Side-chain swaps in a minibinder against a Bacillaceae helix-turn-helix regulator

The target is a helix-turn-helix transcriptional regulator from Bacillaceae, or possibly one domain of it: MTQLVLLLMKHAPGSHQSELSIPTTSAPLSFAVNAIKESFQEDWTLDELAALTGLSKYQFAHAFKESFGVSPYSFLQLYRMIKSQEKLVHTNDSILSIALSSGFKNLSSYNHLFKKLYGKTPSQVRIRYH

The starting design is an 80-residue minibinder with four helices: MSPEEIVRRTKEEWKNASDDEIKEATRRLAQEVGEANLRGDYELKEERFYQVFALVGMLADRGAASEFVKLEEEERRQEQ

In silico complex, binder last:
């Protein structure tokens, strides 16, 4: 069973219609943010993330970017980068293993985005802190 | 402070900065997220994390951050 299905099942307190004081649109978006943070390595689709919020795909993408400044996909990729940096510093796992276990499809994409964000390669960051 | 408010304030603070200034700030803030994370300063990590998002989003909206613009374009591929 995927993390998405488990998350949907675990919101069982009578679904969201049992909460008369419904949170703002930011509260539904927090369900998607929490899913990303809990399962950032999963190959999330826009449809799956939007389903957690009860919004259509278009409504979700628009509201998410308005609230957080980036698309859901960019949020996921940036979160993966931050989690990967922790592994670089705290483990001797190979750069490839870290990239794949963080949810990146290949090392080339991981290295490129990492350098764009941090200004240094994963190897350079590891050397600085090891 | 909420993630939405951090993003709003950061966009306002940087609205008149050049693309290059925003790119350099993004790199510095991303380093600060990593440093705060490693020392367990999770409140600062959270704040810097959403500041990075605000700046990345500003660059994307300006068409200035080629790789971050690619991240936004990858969303269309995810819809298939």
């Amino acid at each position: 069973m995927t993390q998405l299905v488990l998350l949907l099942m675990k919101h069982a307190p009578g679904s969201h219609q049992s909460e008369l004081s419904i949170p703002t649109t930011s509260a539904p978006l927090s369900f998607a943010v929490n899913a990303i943070k809990e399962s950032f390595q999963e190959d999330w689709t826009l449809d799956e993330l939007a389903a957690l919020t009860g919004l259509s795909k278009y409504q979700f993408a628009h509201a998410f970017k308005e609230s957080f400044g980036v698309s859901p996909y960019s949020f996921l990729q940036l979160y993966r980068m931050i989690k990967s940096q922790e592994k670089l510093v705290h483990t001797n796992d190979s750069i490839l293993s870290i990239a794949l276990s963080s949810g990146f499809k290949n090392l080339s994409s991981y290295n490129h985005l990492f350098k764009k964000l941090y200004g240094k390669t994963p190897s350079q960051v590891r050397i600085r802190y090891h | 402070m909420s993630p939405e408010e951090i993003v709003r304030r950061t966009k306002e603070e940087w609205k008149n900065a050049s693309d290059d200034e925003i790119k350099e700030a993004t790199r510095r803030l991303a380093q600060e997220v990593g440093e705060a994370n490693l020392r367990g300063d999770y409140e600062l990590k959270e704040e810097r994390f959403y500041q990075v998002f605000a700046l990345v989003g500003m660059l994307a909206d300006r068409g200035a951050a080629s790789e971050f613009v690619k991240l936004e374009e990858e969303e269309r591929r995810q819809e298939q």

The site on the target is mostly helical. It offers nonpolar surface at Phe68, Val70, Phe75, Leu78, Ile82, Leu113 and Leu117, along with charges at Lys37, Lys65 and Glu86. All structures and binding changes here are a computational model's predictions, not experimental observations. Each variant is made from, and compared with, the best design so far, called the incumbent.

Q: What happens with E4L in helix 1 and Q78Y in helix 4?

A: The variant is a far poorer predicted binder. In the start, binder Glu4 lies against target Ser67 and Phe68, and binder Gln78 against target Tyr73. Both swaps add hydrophobic surface, but the variant cannot be placed reliably on the target, so there are no new contacts to explain the result.

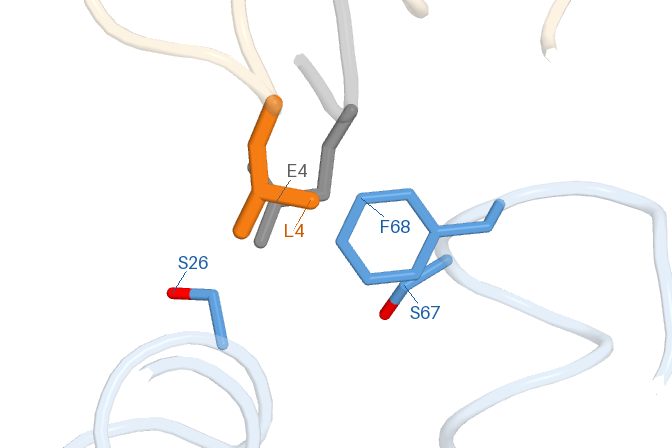
E4L beside target Ser26, Ser67 and Phe68, with the old side chain gray, the new one orange and the target's residues blue. Throughout, dashed lines are the polar contacts of just the one model drawn; the text follows the consensus of the predictions, so the two can differ.

Q: How does Y50W, a larger aromatic in helix 3, fare?

A: It is computed to be unfavorable. Binder Tyr50 rests on target Phe68 and Phe75, and tryptophan keeps both while also reaching target Val33. Elsewhere, binder Arg27 leaves target Gly119. Accommodating the wider ring may disturb the fit.

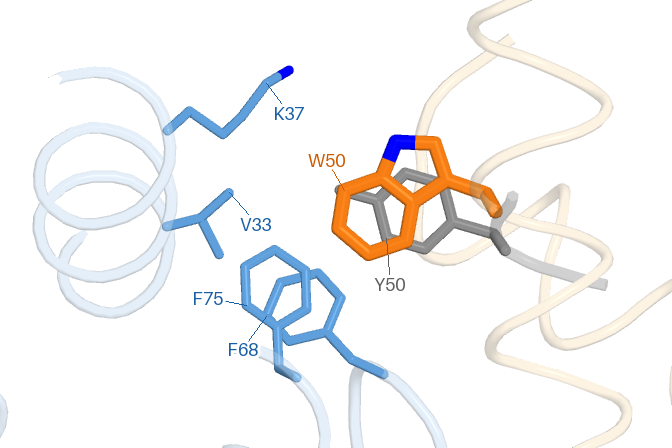
Y50W among target Val33, Lys37, Phe68 and Phe75.

Q: What about P3V in helix 1 together with R27Q in helix 2?

A: The pair is predicted to stabilize the complex greatly, and this variant becomes the incumbent. Binder Val3 touches target Phe68, as proline does. Binder Gln27 keeps arginine's contacts with target Tyr118 and Gly119 and adds a hydrogen bond to the backbone of target Lys116. Nearby, binder Gln31 gains one to the backbone of target Tyr118, although binder Glu35 loses target Tyr129. Neutral amides plausibly suit this stretch of backbone, but the credit cannot be divided between the swaps.

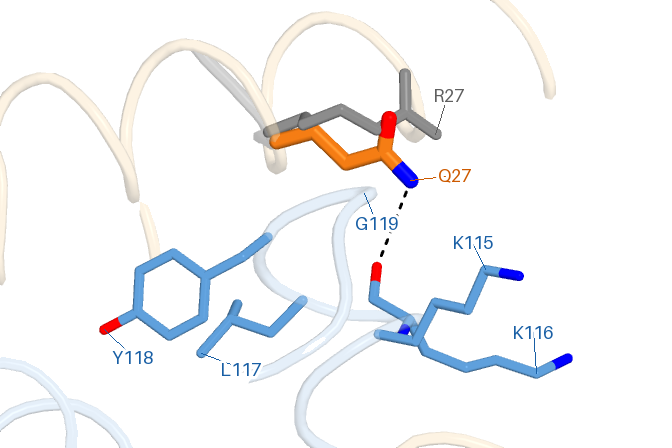
R27Q alongside target Lys116, Tyr118 and Gly119.

Q: What does E79A do, at the end of helix 4?

A: It is predicted to be helpful and is carried forward. Binder Glu79 has no persistent partner, and alanine only grazes target Lys57. Hydrogen bonds appear elsewhere, from binder Glu35 to target Tyr129 and from binder Tyr50 to target Lys37. Alanine may steady the helix, but the local contacts do not explain the gain.

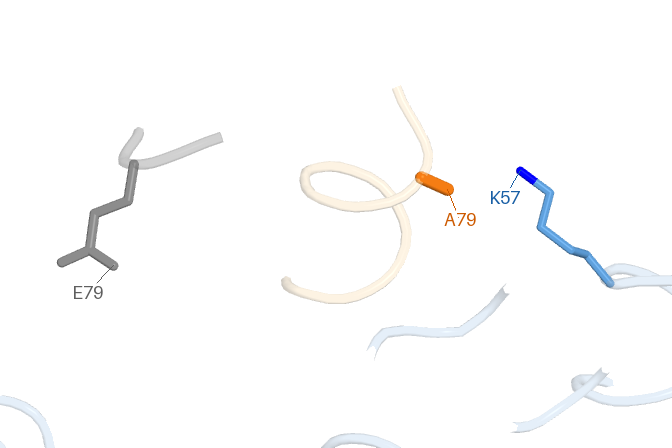
E79A near target Lys57, with the old binder laid onto the new pose.

Q: Suppose E72R reverses a charge in helix 4. What follows?

A: The swap is predicted to destabilize the complex. Binder Glu72 forms a salt bridge with target Lys65 and hydrogen bonds with target Ser71 and Ser74, whereas arginine finds no lasting contact. A carboxylate can accept bonds from all these donors, and a longer, positively charged donor is probably a poor substitute.

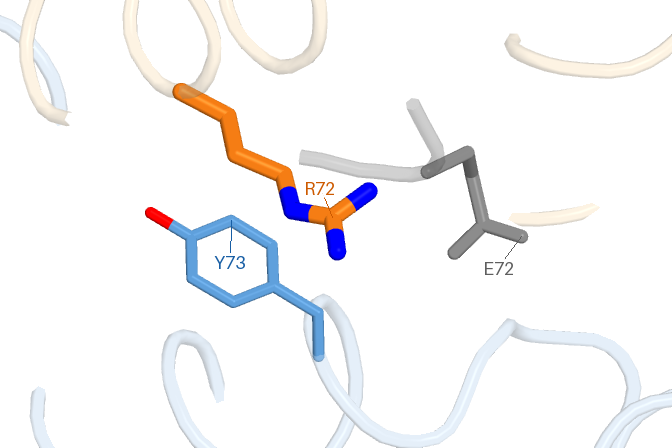
E72R near target Tyr73, with the old binder overlaid on the new pose.

Q: And E75L, one turn further along?

A: This is a poorer predicted binder. Binder Glu75 touches target Leu46, Pro72 and Tyr73 and hydrogen bonds to that tyrosine's backbone. Leucine settles on target Leu113 instead, the pose shifts, and binder Leu71 loses target Tyr73, Ser74 and Gln77. The new hydrophobic group may draw the helix out of place.

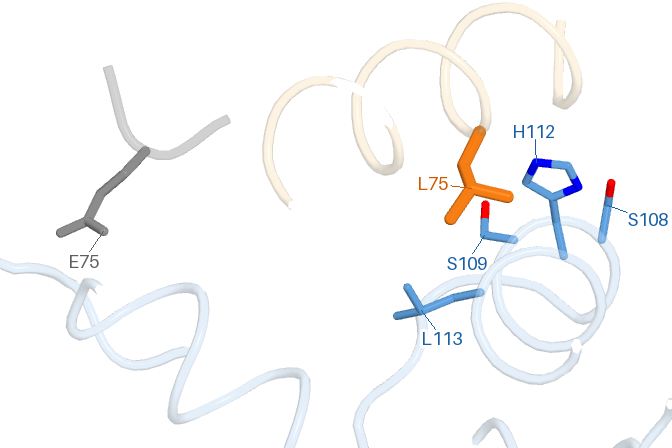
E75L near target Ser109, His112 and Leu113, with the old binder laid onto the new pose.

Q: What is the effect of V7I, which adds one carbon in helix 1?

A: It is computed to be strongly unfavorable. Either side chain meets target Phe68, but with isoleucine, binder Tyr50 loses its hydrogen bond to target Lys37. Since that tyrosine leans on the same phenylalanine, crowding is possible, though the contacts hardly account for so large an effect.

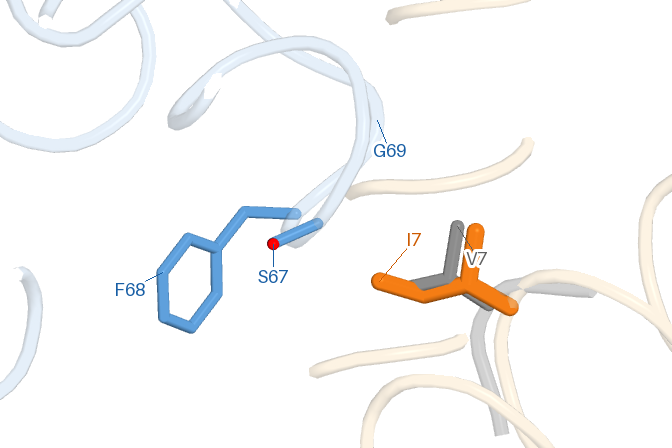
V7I beside target Ser67, Phe68 and Gly69.

Q: How do K45H and D61N, both in helix 3, work out?

A: Together they are predicted to be harmful. In the incumbent, binder Lys45 pairs with target Glu86, and binder Asp61 with target Lys65. Histidine and asparagine keep those partners, but each salt bridge becomes an ordinary hydrogen bond. Lost charge attraction is a likely cost, at either position or both.

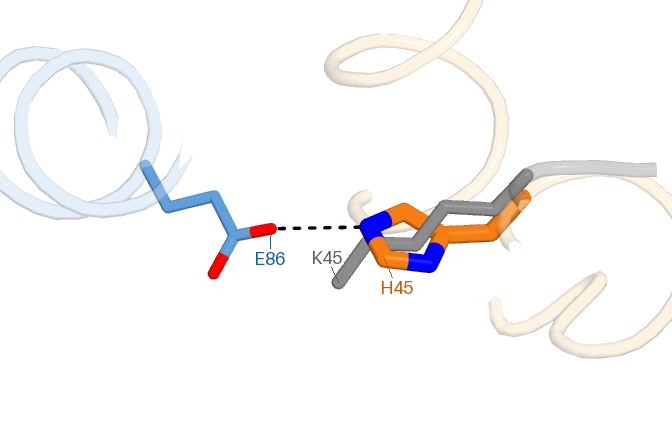
K45H next to target Glu86.

Q: What comes of E35V in helix 2 with E46D in helix 3?

A: The combination is predicted to destabilize the complex severely. Binder Glu35 has a salt bridge to target Arg128 and a hydrogen bond to target Tyr129, while valine merely brushes the tyrosine. Binder Glu46 pairs with target Lys37, while the shorter aspartate has no steady partner. Either broken ion pair could matter.

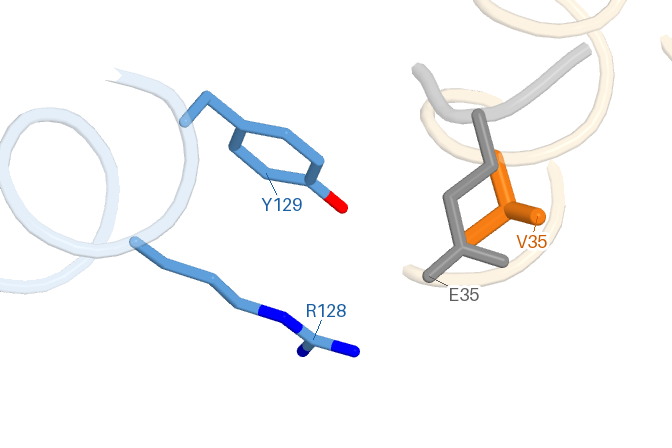
E35V by target Arg128 and Tyr129.

Q: Take Q31I in helix 2 and V52F in helix 3. Which way does the prediction go?

A: It is computed to be highly unfavorable. Isoleucine cannot make the side-chain hydrogen bond from binder Gln31 to the backbone of target Tyr118. Binder Val52 scarcely reaches target Leu117, whereas phenylalanine presses on both it and target Leu78. The pose shifts, and binder Lys45 loses its salt bridge to target Glu86. The missing bond, the added bulk or both may be responsible.

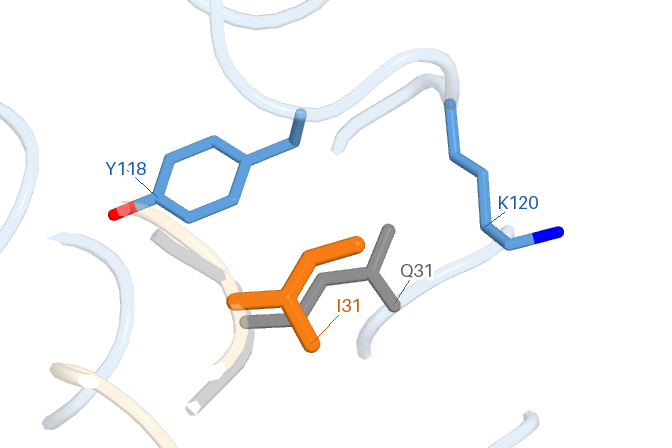
Q31I near target Tyr118 and Lys120.

Q: What does T26K bring to helix 2?

A: A much poorer predicted binder results. Binder Thr26 only skims target Leu117, while lysine lies against it and hydrogen bonds to the backbone of target Lys116. However, binder Glu46 loses its salt bridge to target Lys37, and binder Phe49 leaves target Phe75. The local gain seems to be outweighed by losses elsewhere.

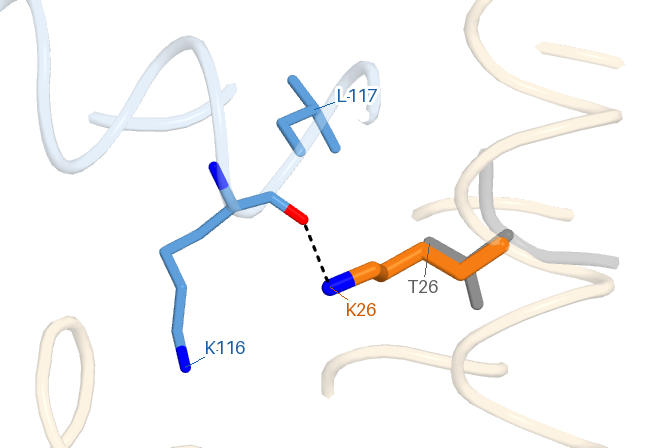
T26K beside target Lys116 and Leu117.

Q: What if G34F puts a ring on helix 2?

A: The swap is predicted to be harmful. Binder Gly34 has only a glancing contact with target Gln85, while phenylalanine covers target Gln85, Val89 and Tyr129. Around it, binder Gln31 trades its bond to the backbone of target Tyr118 for one to target Tyr129, and binder Glu35 loses its salt bridge to target Arg128. The ring may disrupt more than it adds.

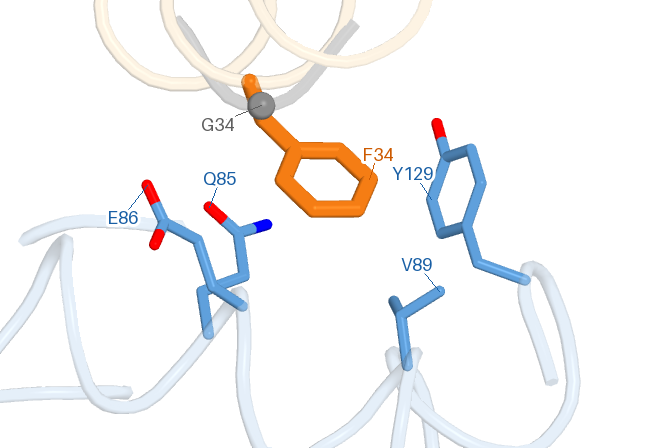
G34F among target Gln85, Glu86, Val89 and Tyr129.

Q: How does V56M in helix 3 compare with the incumbent?

A: It is predicted to destabilize the complex greatly. Binder Val56 sits against target Val70 and Leu78, and methionine keeps only the first. The pose moves, and the salt bridges to target Lys37 and Glu86 are lost. This spot appears to suit a compact branched group better than a long, flexible one.

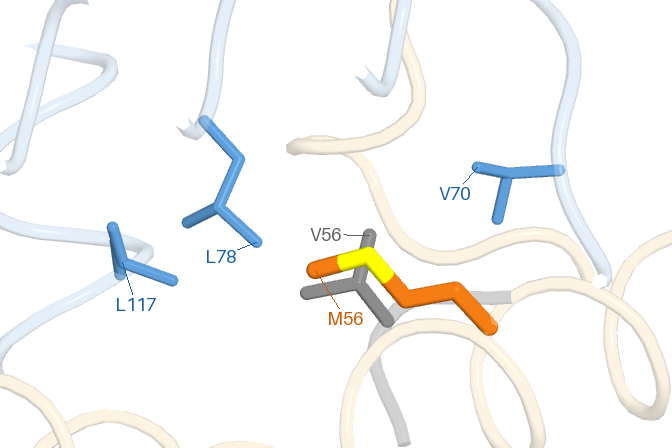
V56M with target Val70, Leu78 and Leu117.

Q: F53Y adds a hydroxyl in helix 3. What is the result?

A: It is computed to be very unfavorable. Both rings contact target Val70, Phe75 and Leu78, and tyrosine adds a hydrogen bond to the backbone of target Phe75. That bond may not repay the cost of removing water from a hydroxyl in such nonpolar surroundings. Binder Leu71 also parts from target Ser74 and Leu113.

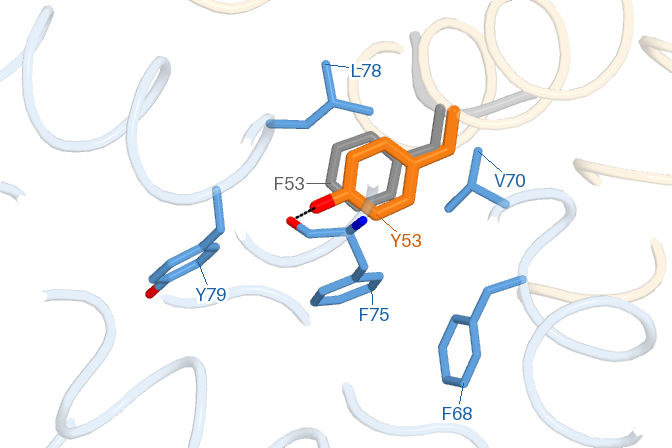
F53Y among target Phe68, Val70, Phe75, Leu78 and Tyr79.

Q: Back in helix 4, what does E75G do?

A: It gives a better predicted binder, which becomes the incumbent. Glycine gives up glutamate's packing and hydrogen bond, and just brushes target Ser71 and Tyr73. Meanwhile binder Phe49 gains target Lys37, binder Phe53 gains target Ile82, and binder Leu71 gains target Leu78. Perhaps having no side chain here lets the other residues settle, where leucine draws the helix elsewhere.

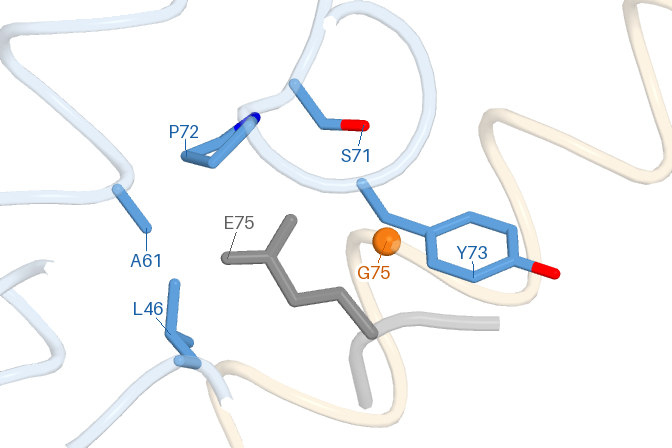
E75G near target Leu46, Ser71, Pro72 and Tyr73.

Q: What about I6V, which removes one carbon in helix 1?

A: It is predicted to be harmless, with about no change, so the incumbent stays. Binder Ile6 touches Pro23 in a target loop, while valine makes no consistent contact. That interaction apparently contributes little.

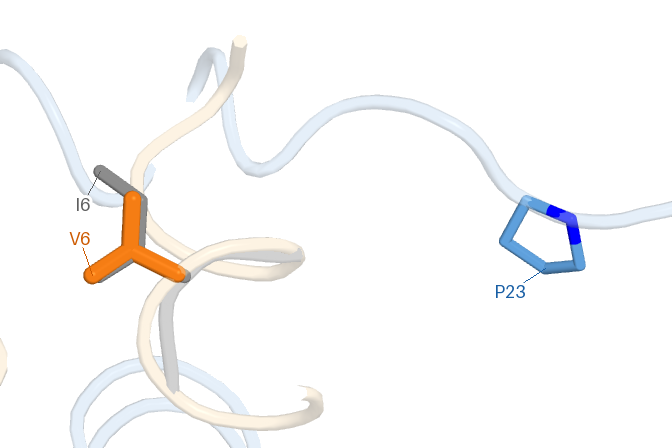
I6V near target Pro23.

Q: How do E46Q in helix 3 and L71K in helix 4 fare together?

A: They are predicted to be very harmful. Binder Glu46 lies on target Ile22 and Pro23 and pairs with target Lys37, whereas neutral glutamine moves to target Leu20. Binder Leu71 nestles among target Tyr73, Ser74, Gln77, Leu78 and Leu113, and lysine holds none of them. The pose shifts. Losing the salt bridge and placing a charge at a packing position are both plausible causes.

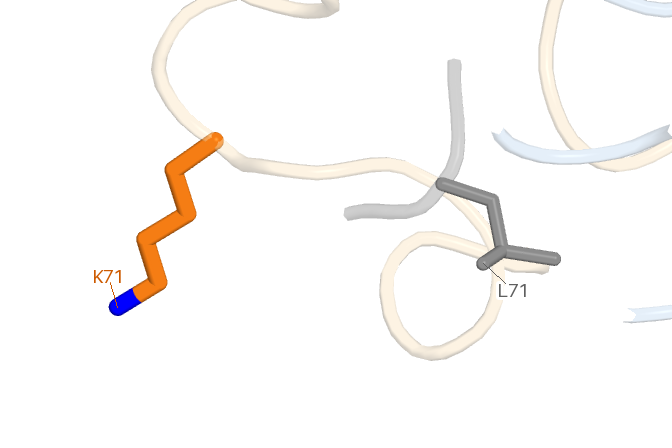
L71K with the old binder laid onto the new pose and no target residue close enough to draw.

Q: What does E46D do by itself in helix 3?

A: It is computed to be strongly unfavorable. Aspartate loses glutamate's salt bridge to target Lys37 and its contacts with target Ile22 and Pro23. The charge is unchanged, so reach seems to be what matters. This swap may also account for much of the earlier loss alongside E35V, though that variant comes from a different incumbent.

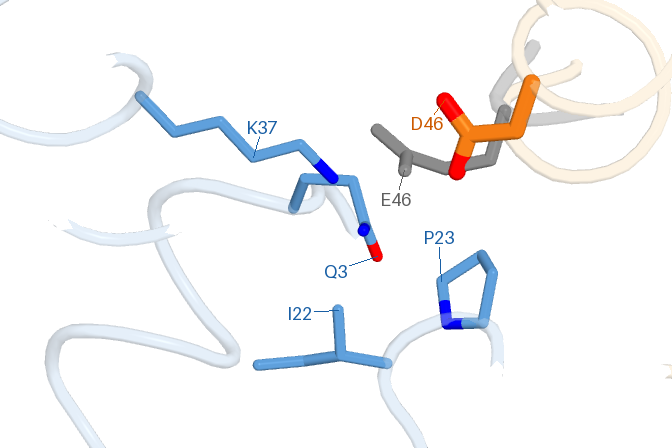
E46D with target Ile22, Pro23 and Lys37.

Q: What follows from V33M in helix 2 and F68W in helix 4?

A: The variant is a far poorer predicted binder. Binder Val33 only grazes target Ile82, while methionine reaches target Leu78, Ile82 and Leu117. Binder Phe68 rests on target Leu113, Lys116 and Leu117, and tryptophan loses the first of these. Binder Gln27 and Ala30 also leave target Tyr118. Two larger groups around target Leu117 may crowd the interface, but their effects cannot be separated.

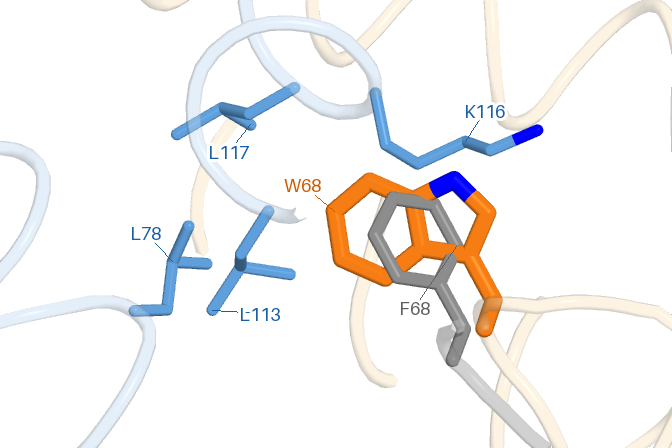
F68W among target Leu78, Leu113, Lys116 and Leu117.

The best design overall carries P3V, R27Q, E75G and E79A, and is a far better predicted binder than the start, with a confidently modelled interface. Its sequence is: MSVEEIVRRTKEEWKNASDDEIKEATQRLAQEVGEANLRGDYELKEERFYQVFALVGMLADRGAASEFVKLEEEGRRQAQ

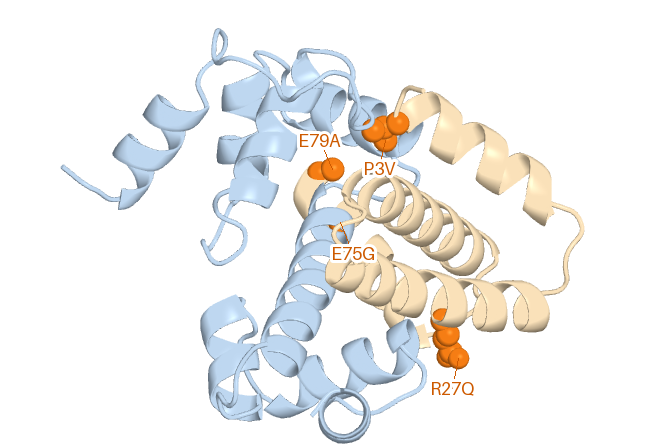
The whole final complex, with the target pale blue, the binder pale orange and side chains that differ from the start as orange spheres.

The predictions favor a closely fitted hydrophobic center. In helix 3, binder Phe49, Tyr50, Phe53 and Val56 cover the target surface from Phe68 to Ile82, with tyrosine preferred over tryptophan at 50, a plain phenyl ring at 53 and a compact side chain at 56. Valine is also preferred over isoleucine at binder position 7. Binder Phe68 and Leu71 extend the packing to target Leu113, although the evidence for them comes only from paired swaps.

Around that center, the predictions favor polar groups of suitable charge and length: binder Glu46 for target Lys37, and binder Glu72 for target Lys65, Ser71 and Ser74. Less directly, they support the salt bridges of binder Lys45 and Asp61, and glutamines at binder positions 27 and 31 facing the target backbone. Small residues are favored at binder positions 75 and 79. The changes to avoid are shortening or reversing the paired acids, putting polar groups into the nonpolar center, and adding bulk that makes a new contact at the expense of established ones.